Mutating a nanobody against a pentapeptide repeat protein

The target is a pentapeptide repeat protein from Oscillatoriales, possibly a single domain of it. The binder is a nanobody (VHH), numbered sequentially along its chain rather than by an antibody scheme. All structures and binding effects here come from computation, not measurement.

Target sequence: MKANGSKKSFFINLKGADLTNANLAGINLGKADLEHAIFEGANLQDADFSQVRNLRVSQIKQAVNWQSARYHQSLQQELGIANY

Starting nanobody: QVQLVESGGGSVQAGGSLRLSCAASGKTLHSYRVGWFRQAPGKEREGVAALLPALGSTYYADSVKGRFTVSLDNAKNTVYLQMNSLKPEDTALYYCAARRNSALLTIDEDEYDYWGQGTQVTVSA

This is the structural model for those sequences.
């Protein structure tokens, strides 16, 4: 770890975020909190949501291409998609 | 993997403007965090700006805030750094860098995997 005042890092707060129609193809959001985030029309092609928190089926199914994204195992079961 | 090539560097008088380009091949930068870094002679490399294109988030170092703007042209898969009101202390070799796996907005160079070779910017008094 480098101790330097010019090395600033911020986790993006996506709780409640309006991602309507956003192009999220291929994105990896890490452990972001997606509670109440709006995904209507968002493109989730090949996105990686396997580590995100508080993401629900109702949010995912409002998006397009959501079947190709990666999800936490319990969420995959709720969505009825194949495990990896 | 992604390959990055910077261009647009050159010499300009103080107060002038330059636009740097970072063209990517291999993968689209839309789902990447892209950072701009610079290294002046005899100094450590420092972060200048960061962009998360898919999330519309940007961060700028205090030394350039209000003067520099980072943006992405998806059609050209190219990130730009628009540099206005340039000062002699902006003289440096400028690099673009990228990393896919992040909801993290950062100018910490250790959080970037792919790097260009740099483009020189020289600002004369």
């Amino acid at each position: 770890m480098k101790a330097n005042g010019s090395k600033k890092s911020f986790f993006i707060n996506l709780k409640g975020a309006d991602l309507t129609n956003a192009n999220l193809a291929g994105i990896n959001l890490g452990k972001a909190d997606l509670e109440h985030a709006i995904f209507e029309g968002a493109n989730l092609q090949d996105a990686d949501f396997s580590q995100v928190r508080n993401l629900r089926v109702s949010q995912i199914k409002q998006a397009v291409n959501w079947q190709s994204a990666r999800y936490h195992q319990s969420l995959q079961q709720e969505l009825g998609i194949a495990n990896y | 993997q992604v390959q990055l090539v910077e261009s647009g560097g050159g010499s300009v008088q103080a107060g002038g403007s330059l636009r740097l380009s970072c063209a990517a091949s291999g993968k689209t930068l839309h789902s990447y965090r892209v950072g701009w870094f610079r290294q002046a002679p005899g100094k450590e490399r420092e972060g200048v700006a960061a962009l998360l294109p898919a999330l519309g988030s940007t961060y700028y170092a205090d030394s350039v805030k209000g003067r520099f703007t980072v943006s992405l042209d998806n059609a050209k898969n190219t990130v730009y750094l628009q540099m206005n009101s340039l000062k002699p202390e902006d003289t440096a070799l400028y690099y673009c860098a990228a990393r896919r796996n992040s909801a993290l907005l950062t100018i910490d160079e250790d959080e970037y995997d792919y790097w260009g070779q740099g483009t020189q910017v020289t600002v004369s008094a």

The site comprises a short target strand, S9, F10 and F11, and the loops around it. Before the strand lies a polar stretch including S6, K7 and K8. After it come the hydrophobic I12, L14, L19, L24, I27 and L29, with N23 and N28 nearby. In the starting design, the binder's CDR3 runs along the strand, CDR2 meets the hydrophobic residues, and CDR1 reaches N23. Each variant is built on, and compared with, the best design so far, called the baseline.

The first variant is L105F, in CDR3. With it in place, predicted binding falls. The binder's L105 forms a backbone hydrogen bond with target F10 and rests against I12. With phenylalanine there is no reliable pose to inspect, though a rigid ring may be hard to fit beside the paired backbones. The starting design remains the baseline.

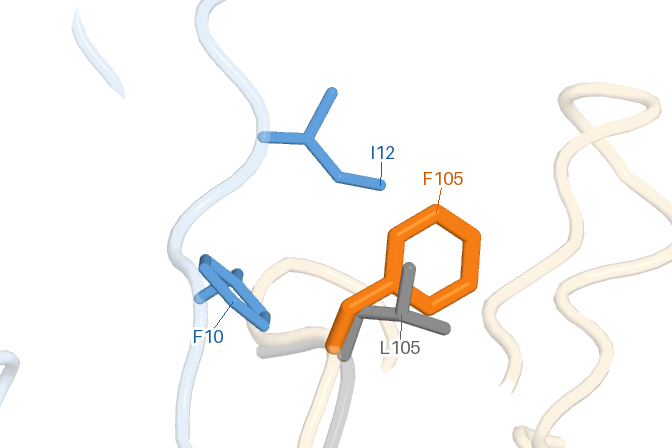
L105F near target F10 and I12, with the old side chain in gray, the new one in orange and target residues in blue. Only one of the repeated predictions is pictured each time, with dashes for its possible hydrogen bonds; a bond that most other predictions lack is treated as absent in the text.

With S102T and I107L, both in CDR3, predicted binding comes out about equal to the baseline. The binder keeps its backbone hydrogen bonds from 102 to target N28 and from 107 to target K8, as suits bonds that use no side-chain atoms. L107 lacks the isoleucine's contact with target S6, and the binder's L55 loses touch with target I12. Neither mutation is kept.

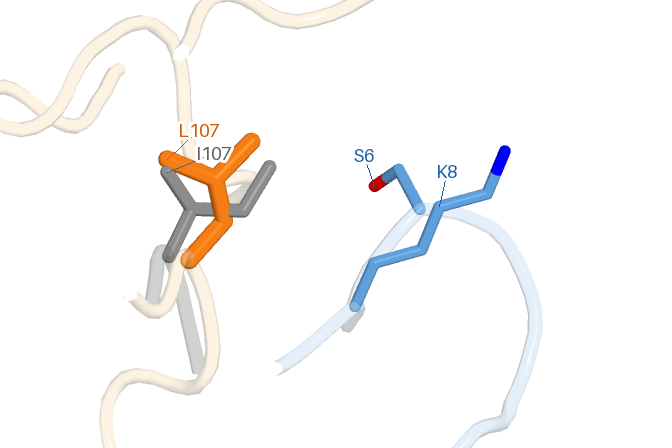
I107L beside target S6 and K8.

Next come L55F in CDR2 and L105M in CDR3, which together seem to help binding in the model. The binder's L55 lies against target I12, L14, I27 and L29; phenylalanine retains these and extends to L19, plausibly filling the hydrophobic patch better. The flexible M105 keeps the backbone bond to target F10 and leans on that residue instead of I12. Elsewhere, binder S31 gains a hydrogen bond to the backbone of target A25, and binder N101 meets target I27 and bonds to the N28 backbone, while binder A54 leaves I27. The credit cannot be divided, and both mutations enter the baseline.

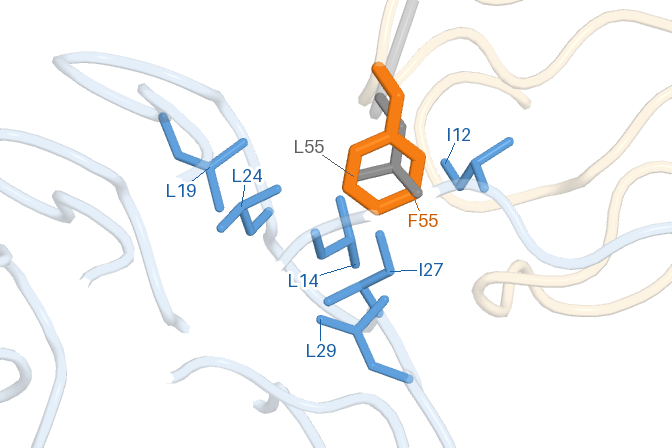
L55F among target I12, L14, L19, L24, I27 and L29.

According to the prediction, L104I with I107V makes the binder far worse at holding the target. In the baseline CDR3, L104 lies across target S9, F10 and F11, while I107 touches S6 and bonds to the K8 backbone. No trustworthy pose emerges. Moving the branch point at 104 and shortening 107 could each loosen the fit along the strand. Both are discarded.

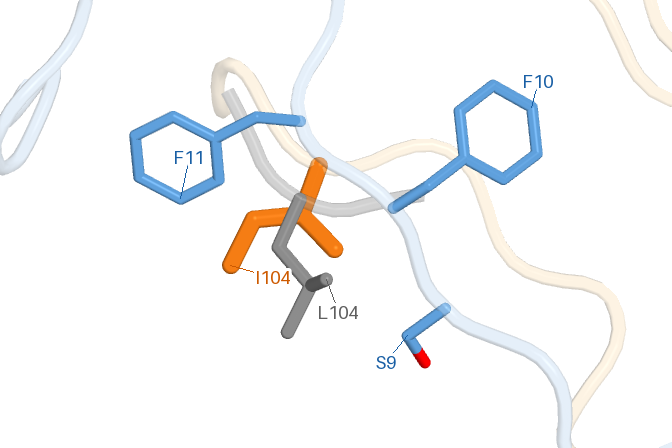
L104I next to target S9, F10 and F11.

In this binder, T106L sharply reduces predicted binding. This CDR3 threonine hydrogen bonds to target S9 and the backbone of K8, and also sits snugly against S9. Leucine is larger and has no hydroxyl, which probably suits this polar spot poorly, although the variant cannot be placed with any certainty. T106 stays.

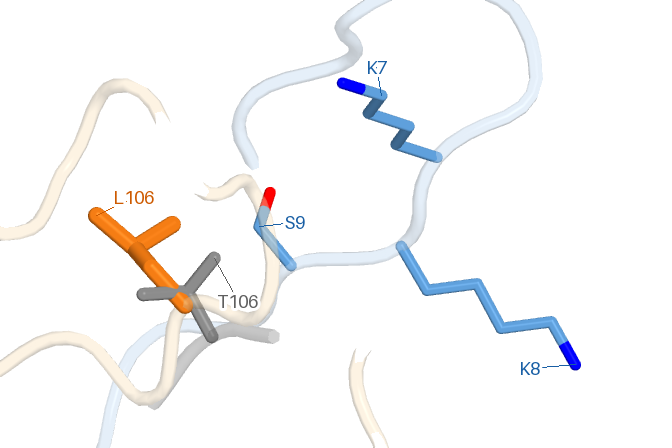
T106L with target K7, K8 and S9.

With F55W and S57T in place in CDR2, predicted binding falls. Tryptophan still meets target I12, L14, L19 and L29, but trades I27 for L24. T57 makes real contact with target I12, which serine only grazes. Meanwhile binder S31 loses its bond to target A25, and binder L104 loses contact with target S9. The larger ring may shift the binder's seating, but its effect is not separable from that of S57T. The baseline is unchanged.

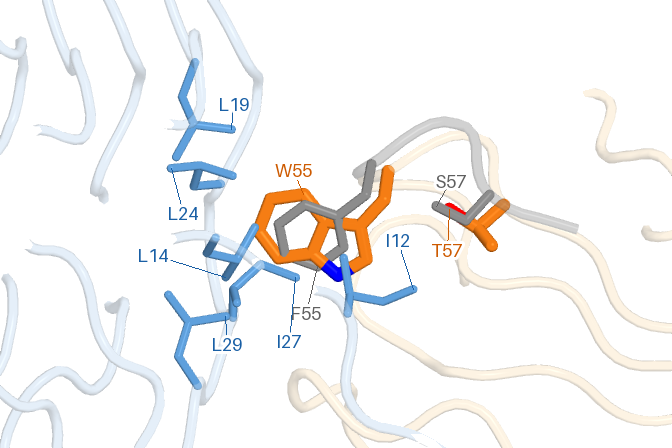
F55W and S57T against target I12, L14, L19, L24, I27 and L29.

With T106N, predicted binding comes out much weaker than for the baseline. Asparagine can form hydrogen bonds, yet no dependable pose replaces the threonine's bonds to target K8 and S9. Taken with T106L, this suggests that polarity alone is not enough, and that the compact shape and hydroxyl position of threonine matter. The mutation is dropped.

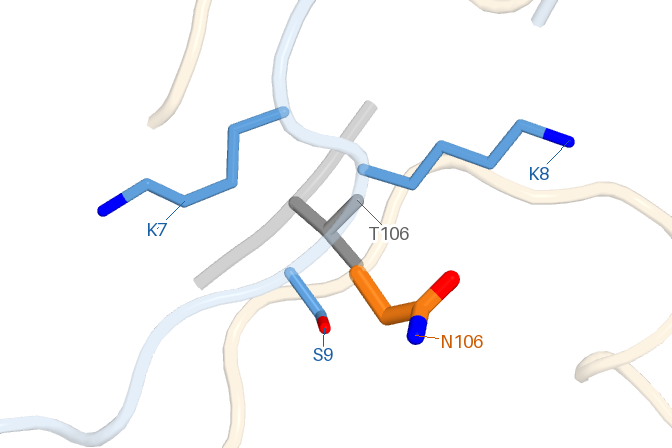
T106N with target K7, K8 and S9.

H30T, in CDR1, seems to help binding in the model. Histidine touches target N23 and hydrogen bonds to its backbone; threonine keeps the contact and bonds to the asparagine's side chain instead. A small hydroxyl group is a plausible partner for that amide. The binder also gains a hydrogen bond from Y59 to target K8 and loses the backbone bond from N101 to target N28. H30T joins the baseline.

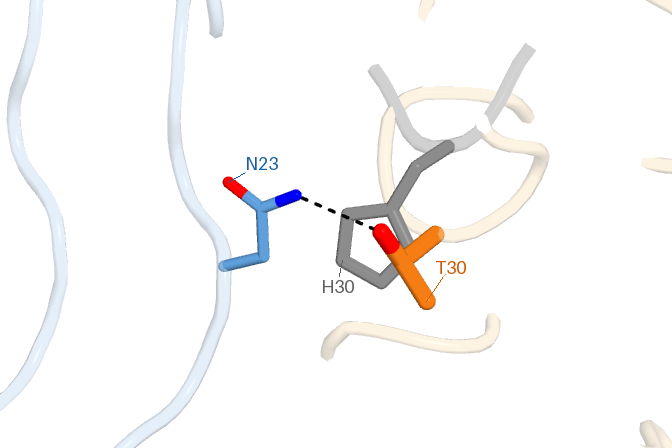
H30T beside target N23.

According to the prediction, N101Q with S102T makes the binder far better at holding the target. The contacts do not explain this. In CDR3, N101 rests against target I27, whereas Q101 hardly reaches it, and both serine and threonine at 102 only skim target I27, N28 and L29. The bond from binder Y59 to target K8 disappears. An effect on the loop's own shape is possible but unproven. S102T has appeared before without a net gain, though with another partner and baseline, so neither mutation can be singled out. Both are carried forward.

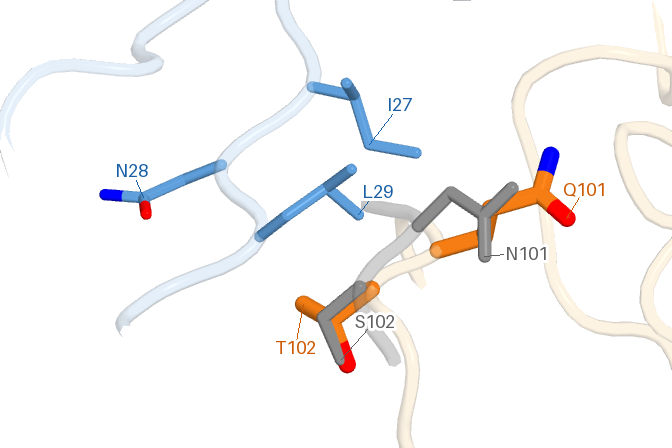
S102T and N101Q near target I27, N28 and L29.

In this binder, A103V greatly reduces predicted binding. The CDR3 alanine forms a backbone hydrogen bond with target I12. Valine keeps it and adds contacts with target F11, I12, L14 and L29. Hydrophobic contact is usually welcome, but here the branched side chain probably crowds a space that only fits something small. A103 stays.

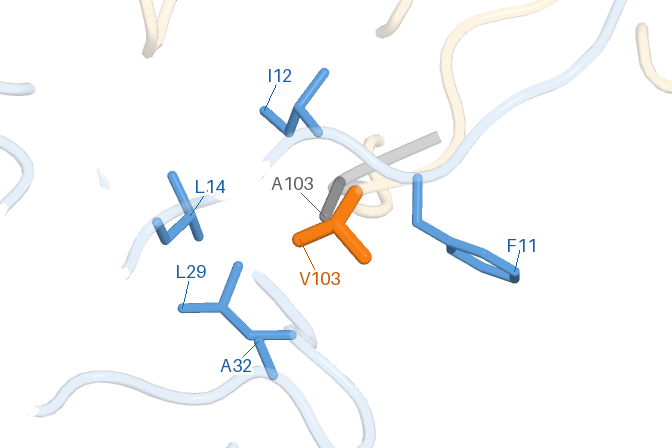
A103V amid target F11, I12, L14, L29 and A32.

With F55I and M105W in place, predicted binding falls steeply. By this baseline, the binder's F55 spans target I12, L14, L19, L24, I27 and L29, and M105 still pairs with and leans on target F10. The variant yields no credible pose. Isoleucine may underfill the patch, and tryptophan may be too bulky at 105, in keeping with L105F, but either could be responsible. Neither is kept.

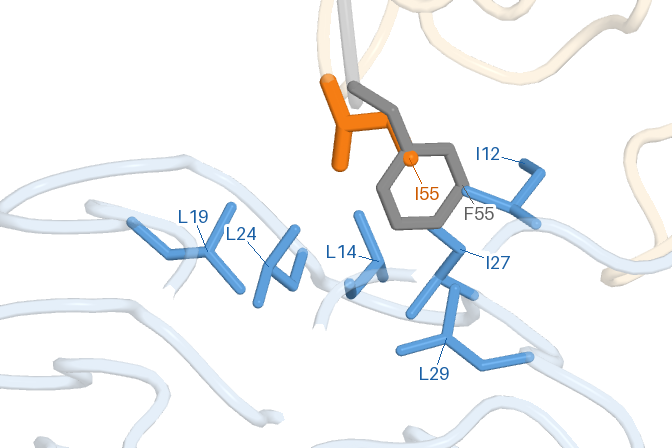
F55I among target I12, L14, L19, L24, I27 and L29.

With Q101K and L104I, predicted binding comes out far weaker than for the baseline. Binder Q101 only brushes target I27, while L104 lies against target F10 and F11. The model cannot settle on a pose. L104I has now featured in steep losses with different partners, which casts suspicion on it without clearing the new charge at 101. Both are discarded.

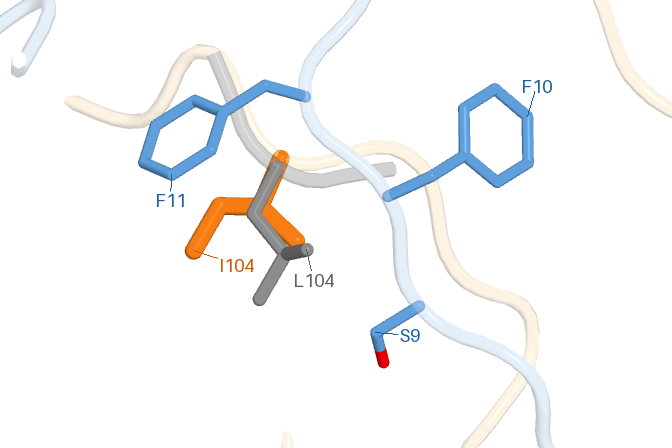
L104I alongside target S9, F10 and F11.

L104P, on its own, seems to hurt binding badly in the model. Leucine's contacts with target F10 and F11 give way to an uncertain pose. Proline has less reach and constrains the backbone, here between binder residues 103 and 105, which both bond to the target's backbone. Either effect could account for the loss, and L104 stays.

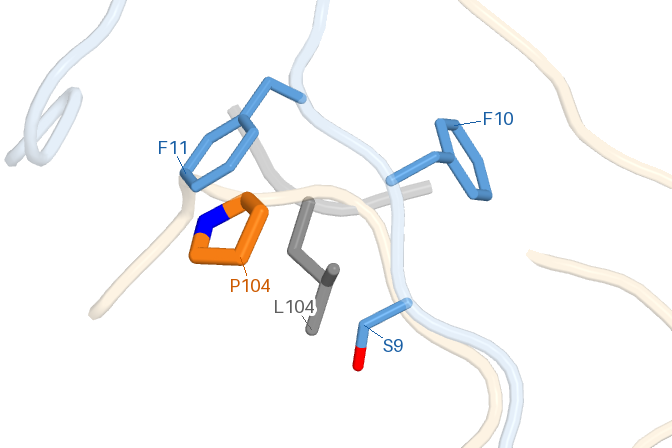
L104P facing target S9, F10 and F11.

According to the prediction, T30R with F55L makes the binder much worse at holding the target. Arginine still touches target N23 but lacks the threonine's hydrogen bond. Leucine at 55 retains only target L14 and L29, giving up I12, L19, L24 and I27. Both the polar contact and the hydrophobic cover deteriorate, so the blame may be shared. The baseline stands.

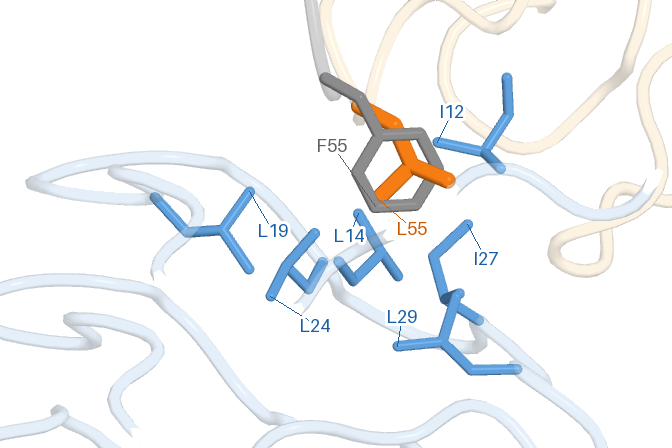
F55L among target I12, L14, L19, L24, I27 and L29.

In this binder, Y59R reduces predicted binding. The CDR2 tyrosine lies against target K8 and F10. Arginine keeps those contacts and adds hydrogen bonds to the backbone of K7 and K8, but binder I107 loses its contact with target S6, and binder D108 no longer rests against K7. The new bonds may come at CDR3's expense, and a positive charge may be unwelcome beside lysines. Y59 stays.

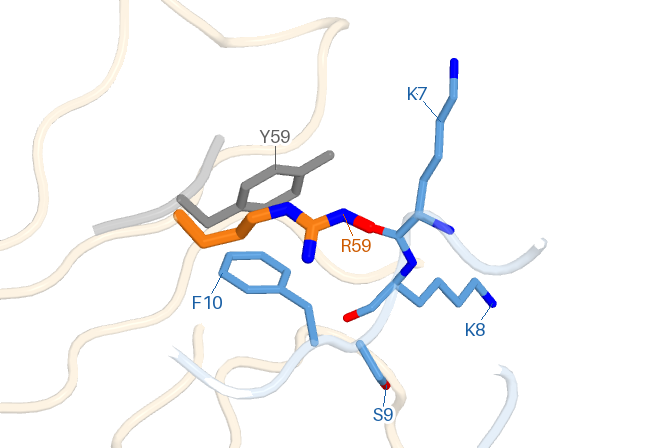
Y59R near target K7, K8, S9 and F10.

With L104S in place, predicted binding falls sharply. Serine is small and polar, a poor substitute for leucine against the rings of target F10 and F11, and no convincing pose is found. Together with the proline and isoleucine variants, this suggests that the position needs both the hydrophobicity and the shape of leucine. The mutation is not kept.

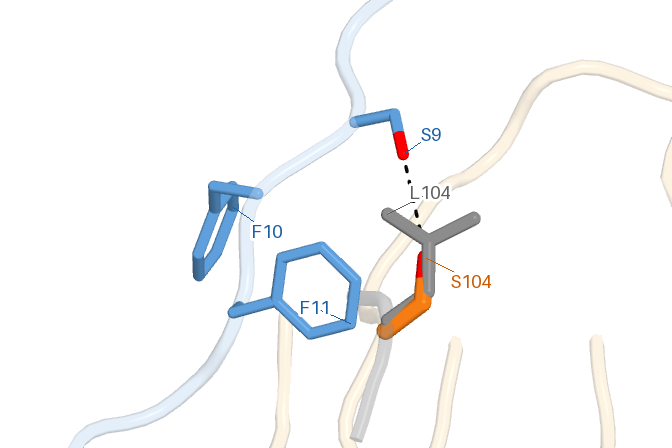
L104S opposite target S9, F10 and F11.

The best design overall carries H30T, L55F, N101Q, S102T and L105M. It is predicted to bind far better than the starting nanobody, and its modelled interface is confident.

Final sequence: QVQLVESGGGSVQAGGSLRLSCAASGKTLTSYRVGWFRQAPGKEREGVAALLPAFGSTYYADSVKGRFTVSLDNAKNTVYLQMNSLKPEDTALYYCAARRQTALMTIDEDEYDYWGQGTQVTVSA

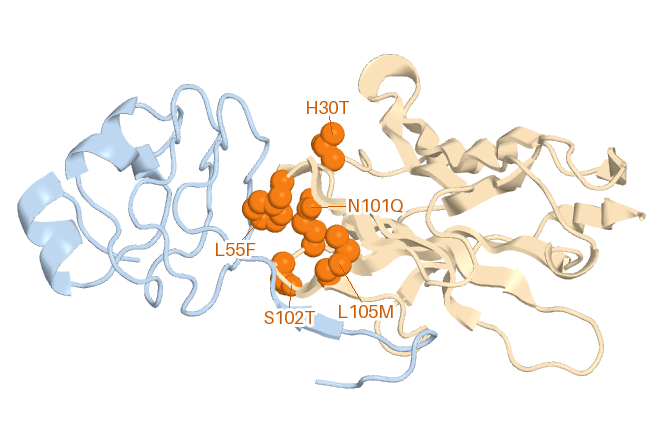
The whole final complex, with the target in pale blue, the binder in pale orange and side chains that differ from the start as orange spheres.

For this target, the predictions favor a CDR3 that follows the strand, with backbone hydrogen bonds from binder 103, 105 and 107 to target I12, F10 and K8. Along it they favor a small alanine at 103, leucine at 104 against target F10 and F11, a nonaromatic hydrophobic side chain such as methionine at 105, and threonine at 106 for target K8 and S9. Binder I107 touches target S6, and the acidic D108 forms a salt bridge with target K2. Q101 and T102 are favored as a pair, for reasons the contacts leave open.

Outside CDR3, the predictions favor phenylalanine at 55 across the target's hydrophobic patch, although every change there comes with a second mutation. Binder L52 and S57 add contact with target I12, Y59 suits target K8 and F10, and threonine at 30 suits target N23. They argue against extra bulk at 103, rings at 105, arginine at 59, and the replacements tried at 104 and 106. As A103V and Y59R show, added contacts do not by themselves mean stronger predicted binding.